# Exploring a nanobody interface with a CFEM protein

The target is a CFEM domain-containing protein from leotiomyceta.

Target sequence: MKFSTTMIAIAAAGLASAQLPNVPRCSINCFVSALTSDGCSQLLDFKCHCQKPELVTTITPCVEAACGYNDRVSVSNIVVAQCSSAGHPIDIPPVATKA

Starting nanobody, numbered sequentially rather than by an antibody scheme: QVQLQESGGGLVMTGGSLRLSCAVSGRTGRPLYMAWFRQAPGKEREFVSGMRMSDGRTYSADSVKDRFTISRDKTKNTVYLQMNSLKPEDTAVYYCAALVVTLHPGSSFGTLTLYWGQGTQVTVSS

The two are predicted to dock like this:
């Protein structure tokens, strides 16, 4: 009977593994589409996503349609920062100031 | 906090079928994407199949896309993996994962969080 408490603790241990904070509300669906369609096996694994051309080619037209200028800049900064931190820096075209 | 509970694993003969379930409880946000992954002994965890919850669009790894089907029950926050034509190479621990959004009240921002279940064993014997 010594081990019953241990079983409960093991079952609960692996709930959250990663977060992406401060995502503009207008861009949330854009991130979901870009991160789920590029074949990467871990949804928030930017080491993988940043090596896929689909990251930029999917997210850029989506945020252009859904977000205003300041939020598009925020998304660009998030992607650049995440890829730099993951060791796979990328270039993103400048955010258009005019539709 | 979000909790994911997998069920439906077991032992099955080659060519057989199993249906896995993943129930979501303890919600603090809204699931945007739910997926199945698997990990065989001595191998890395790999993507199996996933679903975008907004419209039900599905994605599957090439190795399973004509044998495994992901589906959901919209009334229960539950996703399923129907596994047909099972092979010994499908033997693995199968994990459910959820990408959940939490919107910040009064803010134009949100947080995306990835959650994992504890896994269910699938064993396919010859």
């Amino acid at each position: 009977m010594k081990f019953s408490t241990t079983m409960i603790a093991i079952a609960a241990a692996g709930l959250a593994s990663a977060q992406l904070p401060n995502v503009p509300r207008c861009s949330i669906n854009c991130f979901v589409s870009a991160l789920t369609s590029d074949g990467c096996s871990q949804l928030l694994d930017f080491k993988c996503h940043c090596q896929k051309p689909e990251l930029v080619t999917t997210i850029t037209p989506c945020v252009e349609a859904a977000c205003g200028y300041n939020d598009r800049v925020s998304v660009s900064n998030i992607v650049v920062a995440q890829c730099s931190s993951a060791g796979h820096p990328i270039d993103i075209p400048p955010v258009a100031t005019k539709a | 906090q979000v909790q994911l509970q997998e069920s439906g694993g077991g032992l099955v003969m080659t060519g057989g079928s199993l249906r896995l379930s993943c129930a979501v409880s303890g919600r603090t946000g809204r699931p945007l994407y739910m997926a199945w992954f698997r990990q065989a002994p001595g191998k890395e965890r790999e993507f199996v199949s996933g679903m975008r919850m907004s419209d039900g669009r599905t994605y599957s790894a090439d190795s399973v896309k004509d044998r495994f089907t992901i589906s959901r029950d919209k009334t229960k926050n539950t996703v399923y993996l129907q596994m047909n034509s099972l092979k010994p190479e499908d033997t693995a621990v199968y994990y459910c994962a959820a990408l959940v959004v939490t919107l910040h009240p009064g803010s134009s921002f949100g947080t995306l969080t990835l959650y994992w279940g504890q896994g269910t064993q699938v064993t396919v014997s010859s």

Every structure and binding outcome here is a computed prediction, not a measurement.

## 1. F109T

F109T leaves the modelled interaction about as strong as in the starting design, which remains the baseline. In the binder's CDR3 loop, Phe109 rests against the target's Asn22, Val23 and Pro24. The much smaller threonine reaches all three, so an aromatic ring seems unnecessary here.

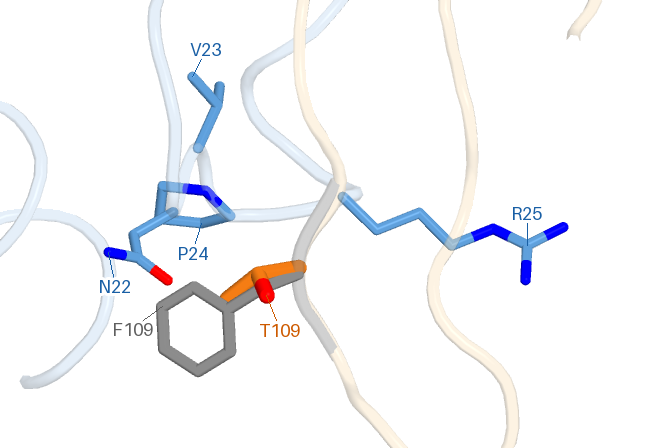
F109T beside target Asn22, Val23, Pro24 and Arg25, with the old side chain gray, the new one orange and the target's residues blue. Only one of the repeated predictions is pictured each time, with dashes for its possible hydrogen bonds; the description keeps to bonds found in a majority of the models.

## 2. Y59L and T111I

Together, Y59L and T111I are predicted to be very harmful, and both are discarded. In the baseline, Tyr59 in CDR2 touches target Ser37, while Thr111 in CDR3 lies against target Gln19 and Pro21. Each substitution removes a hydroxyl, but the variant has no reliable pose to show what goes wrong.

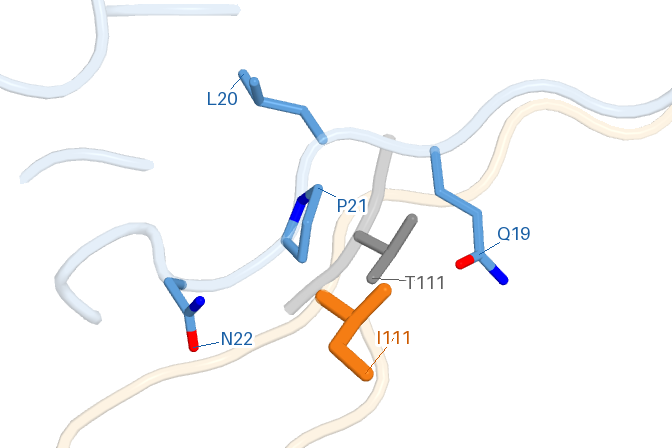
T111I alongside target Gln19, Leu20, Pro21 and Asn22.

## 3. L99Y

With L99Y, the modelled interaction gets weaker, so leucine stays. Leu99 in CDR3 contacts target Leu44. Tyrosine keeps that contact, adds target Val32 and Leu43, and hydrogen bonds to the latter's backbone.

Further along CDR3, however, Leu112 stops packing against target Leu20, and Thr113 loses its hydrogen bond to target Gln19. Accommodating the ring may cost more than its new contacts repay.

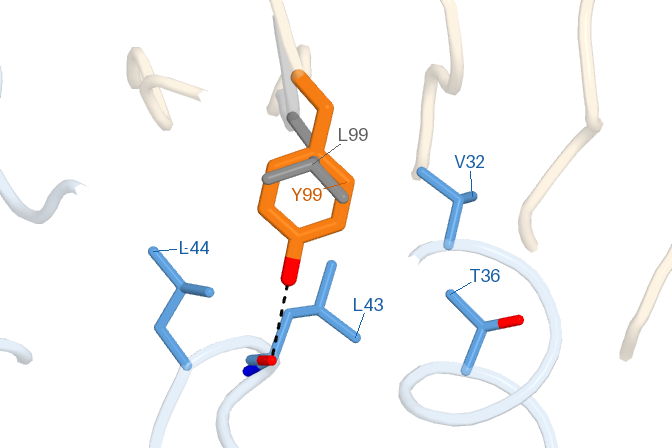
L99Y among target Val32, Thr36, Leu43 and Leu44.

## 4. F109Y

F109Y is predicted to be harmless but no improvement, and the baseline stands. Tyrosine meets target Asn22, Val23 and Pro24, just as phenylalanine and threonine do. This binder position appears tolerant of changes in both size and polarity.

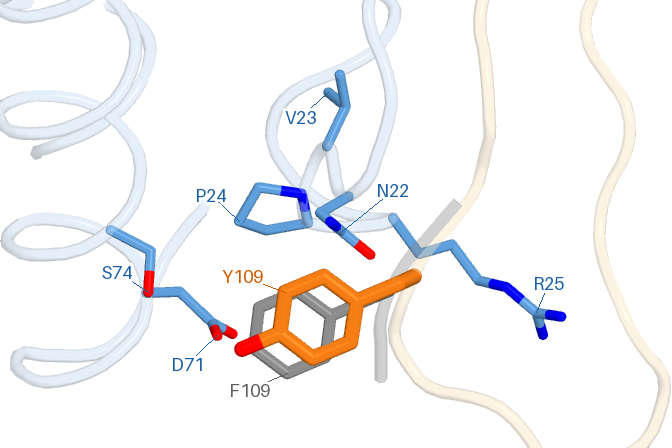
F109Y with target Asn22 through Arg25, Asp71 and Ser74.

## 5. L103M, S107A, L112F and Y115F

The CDR3 substitutions L103M, S107A, L112F and Y115F make little difference to predicted binding, and none is kept. Binder Met103 adds target Ile28 to leucine's contact with Arg25. Binder Phe112 retains its backbone hydrogen bond and packing with target Leu20, and spreads onto Val23, Ile28, Phe31 and Val32.

Binder Ala107 preserves the backbone hydrogen bond to target Arg25. Meanwhile, binder Val101 leaves target Ile28, and position 115 trades contact with target Ala16 for a faint brush with Ser17. Gains and losses may cancel.

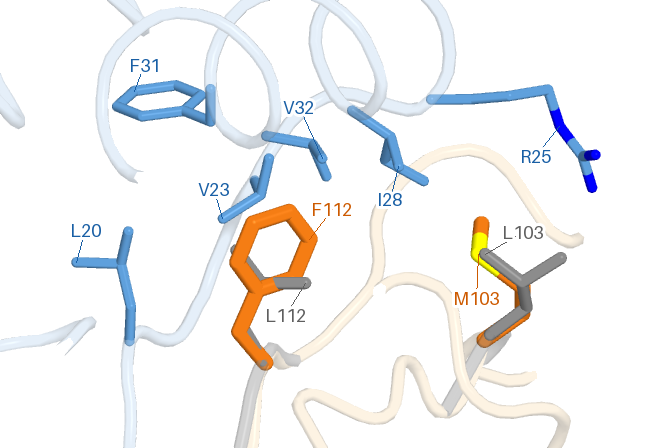
L112F and L103M near target Leu20, Val23, Arg25, Ile28, Phe31 and Val32.

## 6. L103F and L112I

The modelled interaction gets stronger with L103F and L112I, making this design the new baseline. In CDR3, Phe103 covers target Ile28 as well as Arg25. Binder Ile112 keeps the backbone hydrogen bond with target Leu20 but moves its side-chain contact from there to Val23 and Ile28.

Elsewhere, binder Leu99 picks up target Leu43, and binder Ser107 loses its bond to target Arg25. Better coverage of hydrophobic surface plausibly explains the gain, though this design cannot separate the two substitutions.

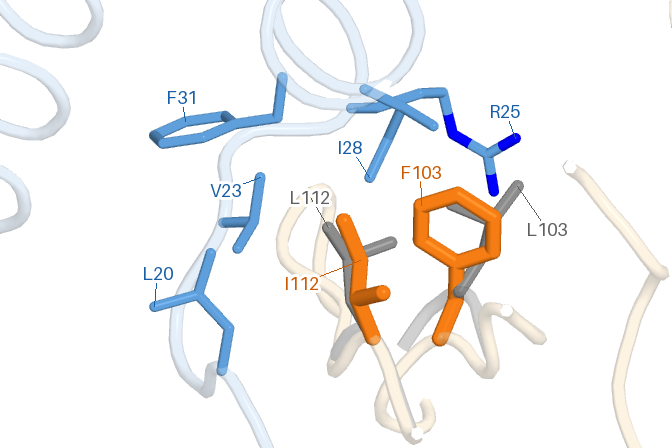
L112I and L103F near target Leu20, Val23, Arg25, Ile28 and Phe31.

## 7. A97L and F103Y

Combining A97L and F103Y makes the modelled interaction much weaker, and neither is retained. At the base of CDR3, Ala97 only grazes target Leu43, and leucine finds no lasting contact. Binder Tyr103 touches target Arg25 and Ile28, as phenylalanine does.

The binder shifts, gaining contacts with target Leu20 and Asn22, while its Leu32, Phe37 and Leu99 lose target Ile28, Leu43 and Leu44, respectively. Extra bulk at position 97 could be responsible, but so could the new hydroxyl.

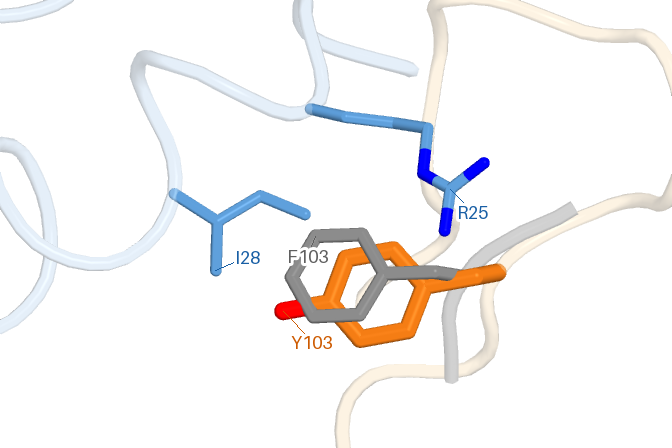
F103Y by target Arg25 and Ile28, with the old binder laid onto the new pose.

## 8. Y33F, R52F, S108N and F109T

As a group, Y33F, R52F, S108N and F109T are predicted to be helpful, and all enter the baseline. In CDR2, Arg52's hydrogen bond to target Ser33 gives way to Phe52 lying against target Val32, a natural hydrophobic pairing.

In CDR1, Phe33 still meets target Thr36 and Leu43. Binder Asn108 maintains the backbone pairing with target Arg25, and binder Thr109 keeps target Asn22 and Val23 but drops Pro24. The chemistry of the contact changes most at position 52, yet no single substitution can claim the credit.

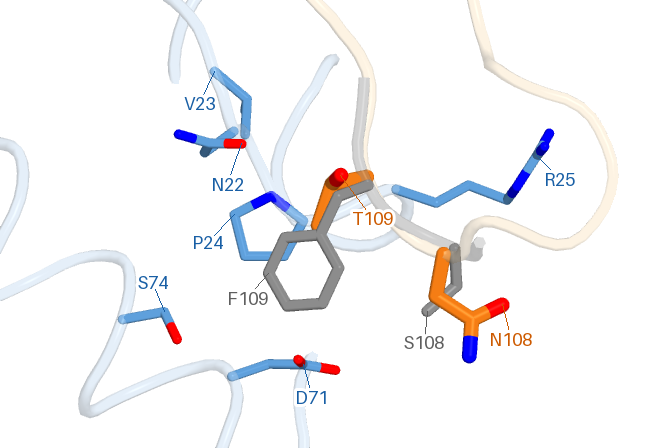
F109T and S108N with target Asn22 through Arg25, Asp71 and Ser74.

## 9. F33M, V101Y, T111V and L114T

F33M, V101Y, T111V and L114T sharply weaken the modelled interaction and are set aside. They alter much of the baseline's interface: binder Phe33 on target Thr36 and Leu43, Val101 on target Ile28, Thr111 on target Gln19 and Pro21, and Leu114 on target Leu43 and Leu44. The variant cannot be placed with confidence, so the cause stays unresolved.

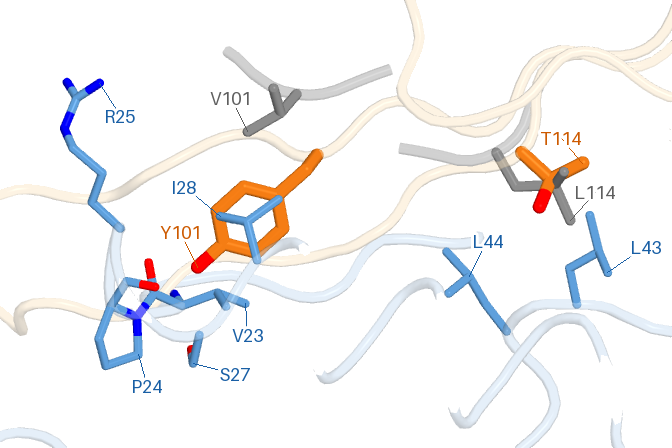
L114T and V101Y, laid onto the baseline's pose, near target Val23, Arg25, Ile28, Leu43 and Leu44.

## 10. G110S

G110S alone is predicted to be severely harmful, so glycine remains. Gly110 in CDR3 forms backbone hydrogen bonds with target Asn22 and Val23, whereas the serine variant has no dependable pose. Glycine fits tight spaces and adopts backbone angles that other residues resist, and either property may be needed for this close pairing.

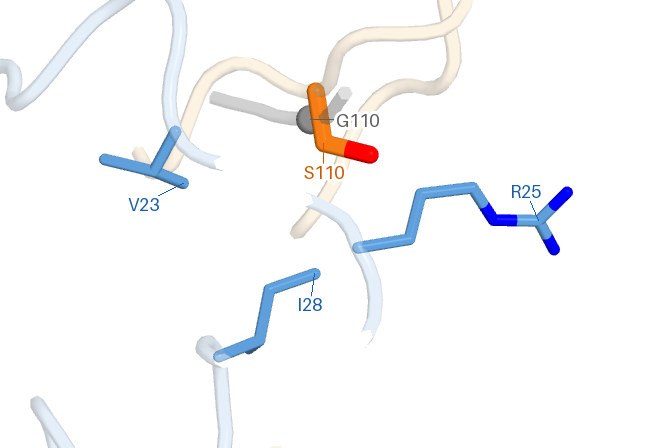
G110S near target Val23, Arg25 and Ile28.

## 11. F52Q and F103L

Predicted binding holds steady with F52Q and F103L, leaving the baseline unchanged. Binder Gln52 swaps the ring's contact with target Val32 for a hydrogen bond to Thr36, suggesting that a polar side chain also serves here.

Binder Leu103 keeps target Arg25 but loses Ile28, which binder Leu32 also releases. In possible compensation, binder His104 hydrogen bonds to target Asn22, and both His104 and Ser107 gain backbone hydrogen bonds to target Arg25.

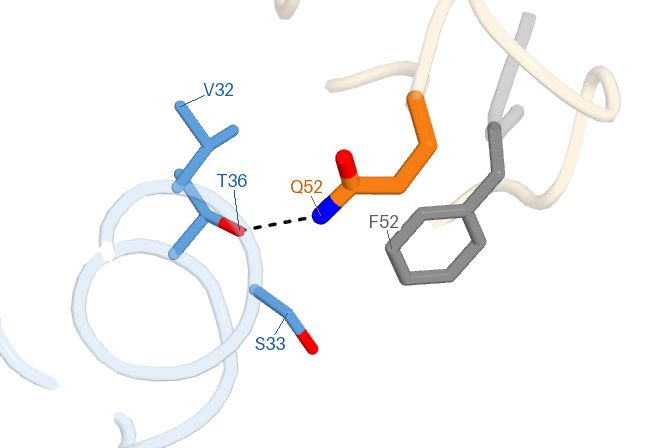
F52Q beside target Val32, Ser33 and Thr36.

## 12. L32Y, L99I, S107T and I112M

L32Y, L99I, S107T and I112M are predicted to be harmful together and are dropped. In CDR1, Tyr32 keeps target Ile28 but trades Val32 for packing and a hydrogen bond with Asn29. Binder Ile99 exchanges target Leu44 for Val32, while position 107 has no stable contact before or after.

Binder Met112 still finds hydrophobic partners but loses the backbone bond with target Leu20, and binder Gly110 loses its own with target Asn22. This fraying of the backbone pairing may outweigh new packing elsewhere.

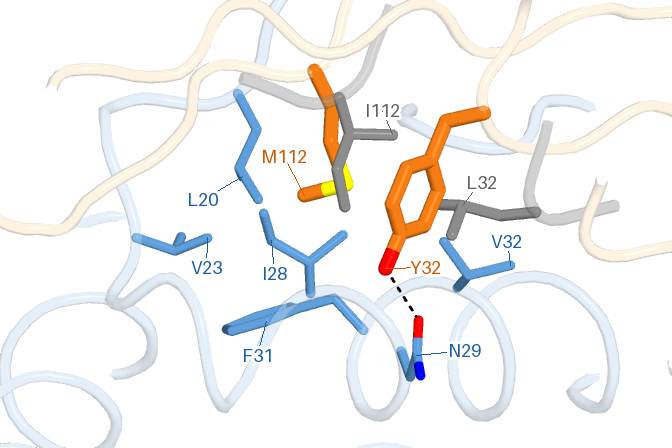
I112M and L32Y among target Leu20, Val23, Ile28, Asn29, Phe31 and Val32.

## 13. F103L

On its own, F103L is predicted to be neutral, and the baseline keeps phenylalanine. As in design 11, binder positions 32 and 103 lose target Ile28, while binder His104 and Ser107 gain hydrogen bonds. The ring seems dispensable, which hints that L112I mattered more in design 6, although the surrounding sequence has since changed.

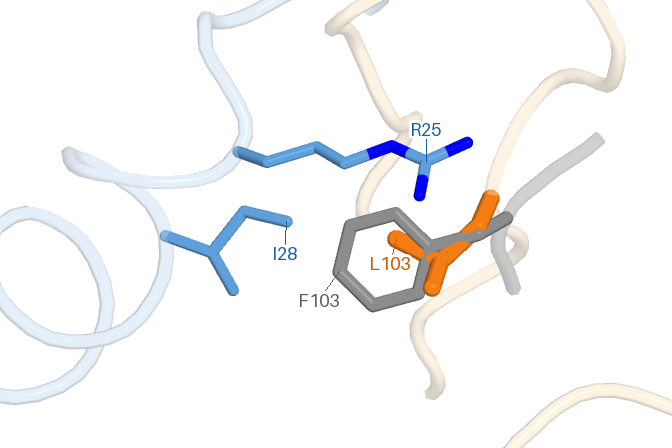
F103L next to target Arg25 and Ile28.

## 14. L99F and L114Y

With L99F and L114Y, the modelled interaction gets far weaker, so both CDR3 leucines stay. Binder Phe99 keeps target Leu43 but leaves Leu44 for Val32 and Thr36. Binder Tyr114 preserves leucine's contacts and adds packing on target Ala18, while binder Leu32 loses target Ile28.

Two rings may crowd the target's Leu43 and Leu44, consistent with L99Y, but the contacts do not fully explain so large a loss.

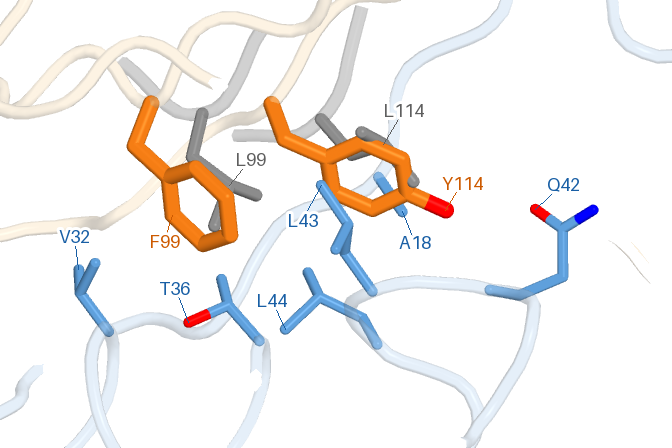
L114Y and L99F around target Ala18, Val32, Thr36, Gln42, Leu43 and Leu44.

## 15. L114E

L114E is predicted to be helpful and joins the baseline. Like leucine, binder Glu114 pairs its backbone with target Ala18 and lies against target Leu43 and Leu44. It also hydrogen bonds to the backbone of both leucines.

Glutamate probably suits this loop because its carbon stem supplies packing while its carboxylate accepts bonds from backbone NH groups. Even a greasy loop can offer polar partners. Elsewhere, binder Phe33 gains target Val32, and binder Tyr59 touches and hydrogen bonds to target Ser37.

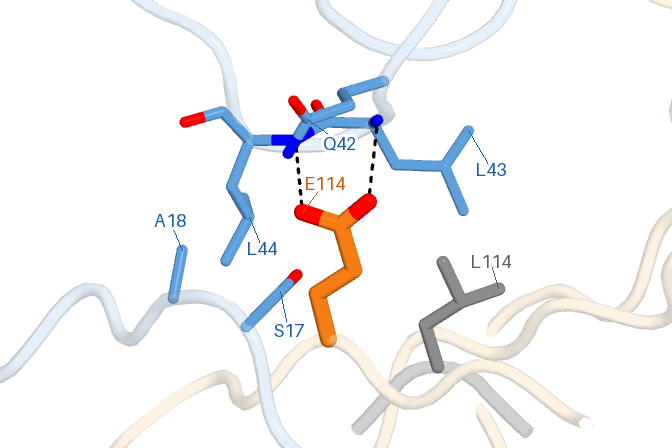
L114E with target Ser17, Ala18, Gln42, Leu43 and Leu44.

## 16. T111V

T111V leaves the modelled interaction essentially unchanged and is not adopted. Valine has nearly threonine's shape and rests on the same target residues, Gln19 and Pro21. The hydroxyl at this CDR3 position appears unnecessary, making T111V an unlikely sole cause of the loss in design 9.

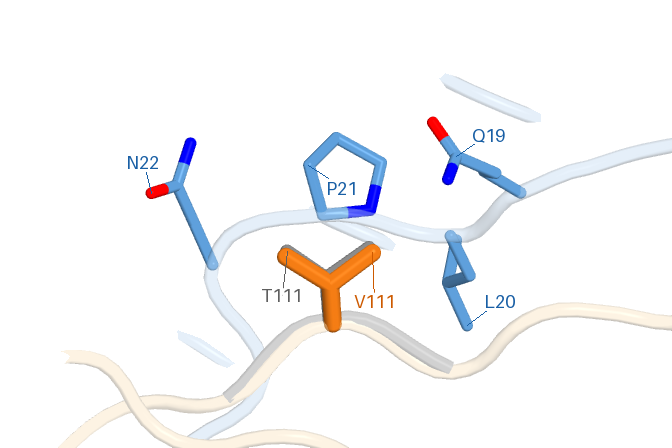
T111V alongside target Gln19, Leu20, Pro21 and Asn22.

## 17. F33Y and V101W

F33Y with V101W is predicted to be harmless, without displacing the baseline. Binder Tyr33 matches phenylalanine's contacts with target Val32, Thr36 and Leu43. Where binder Val101 only skims target Ile28, tryptophan covers Val23, Arg25 and Ile28. However, binder Phe103 loses target Ile28 and binder Tyr59 loses target Ser37, so the larger ring may simply redistribute contact.

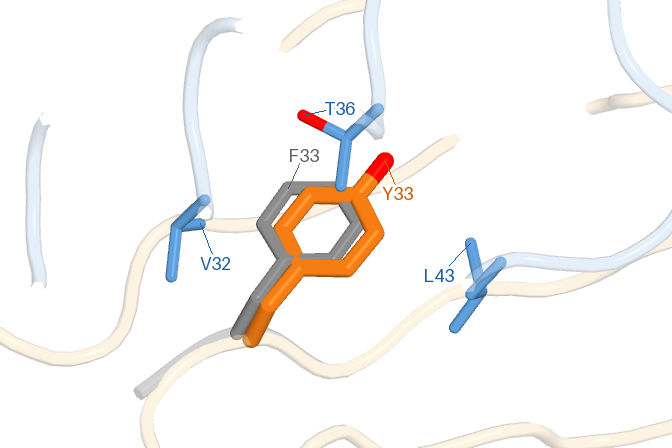
F33Y beside target Val32, Thr36 and Leu43.

## 18. L32G, N108D, T109E and Y115H

L32G, N108D, T109E and Y115H weaken the modelled interaction, and none carries forward. Binder Leu32 sits against target Ile28 and Val32, whereas glycine hardly reaches Val32. In CDR3, Asp108 and Glu109 retain their predecessors' contacts, and position 115 remains without a steady partner.

Despite some new packing elsewhere, binder Ile112 loses target Leu44, and binder Thr113 its hydrogen bond to target Gln19. Lost hydrophobic cover is a plausible cause, though the added negative charges could contribute.

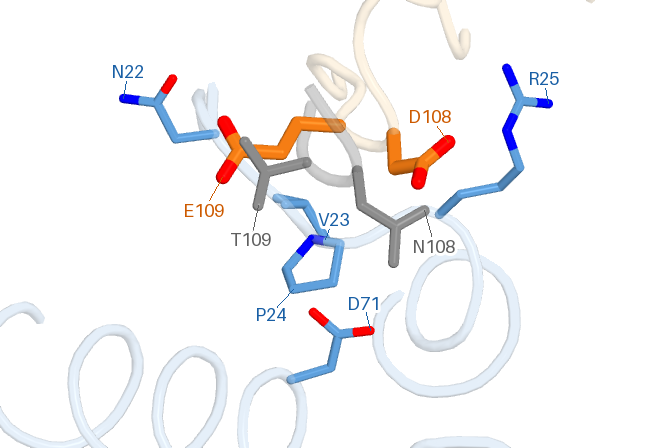
T109E and N108D with target Asn22 through Arg25 and Asp71.

## What this target wants from a binder

The best overall is design 15, whose modelled interaction is far stronger than the starting design's and whose interface is confidently predicted. It carries Y33F, R52F, L103F, S108N, F109T, L112I and L114E.

Final sequence: QVQLQESGGGLVMTGGSLRLSCAVSGRTGRPLFMAWFRQAPGKEREFVSGMFMSDGRTYSADSVKDRFTISRDKTKNTVYLQMNSLKPEDTAVYYCAALVVTFHPGSNTGTITEYWGQGTQVTVSS

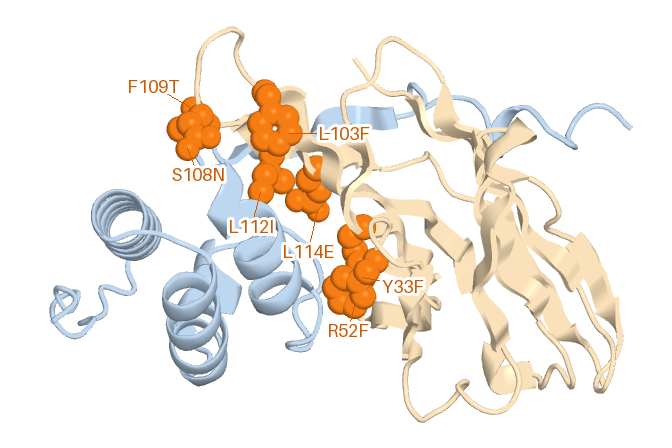
The final complex, with the target pale blue, the binder pale orange and the side chains that differ from the start as orange spheres.

The predictions favor a CDR3 whose backbone pairs with the target from Ala18 to Arg25, through binder positions 108, 110, 112 and 114. Along it, they favor glycine at 110, probably isoleucine at 112 against target Val23 and Ile28, and a hydrogen bond from Thr113 to target Gln19. Glutamate at 114, bonding to the backbone of target Leu43 and Leu44, is the one gain traced to a single substitution.

Around that pairing, the favored design uses hydrophobic side chains, Leu32, Phe33, Phe37 and Leu99, to cover the target's Ile28, Val32, Leu43 and Leu44, while binder Tyr59 bonds to the backbone of target Thr36 and Ser37. Other binder positions allow choice: phenylalanine or glutamine at 52, phenylalanine or leucine at 103, threonine or an aromatic residue at 109, and threonine or valine at 111.

The predictions argue against replacing the binder's Gly110 or putting a ring at 99. Less certainly, since these changes came in groups, they discourage enlarging Ala97, stripping away Leu32's side chain and loosening the backbone pairing. Extra contacts alone do not reliably strengthen the modelled interaction, so each is worth weighing against what it displaces.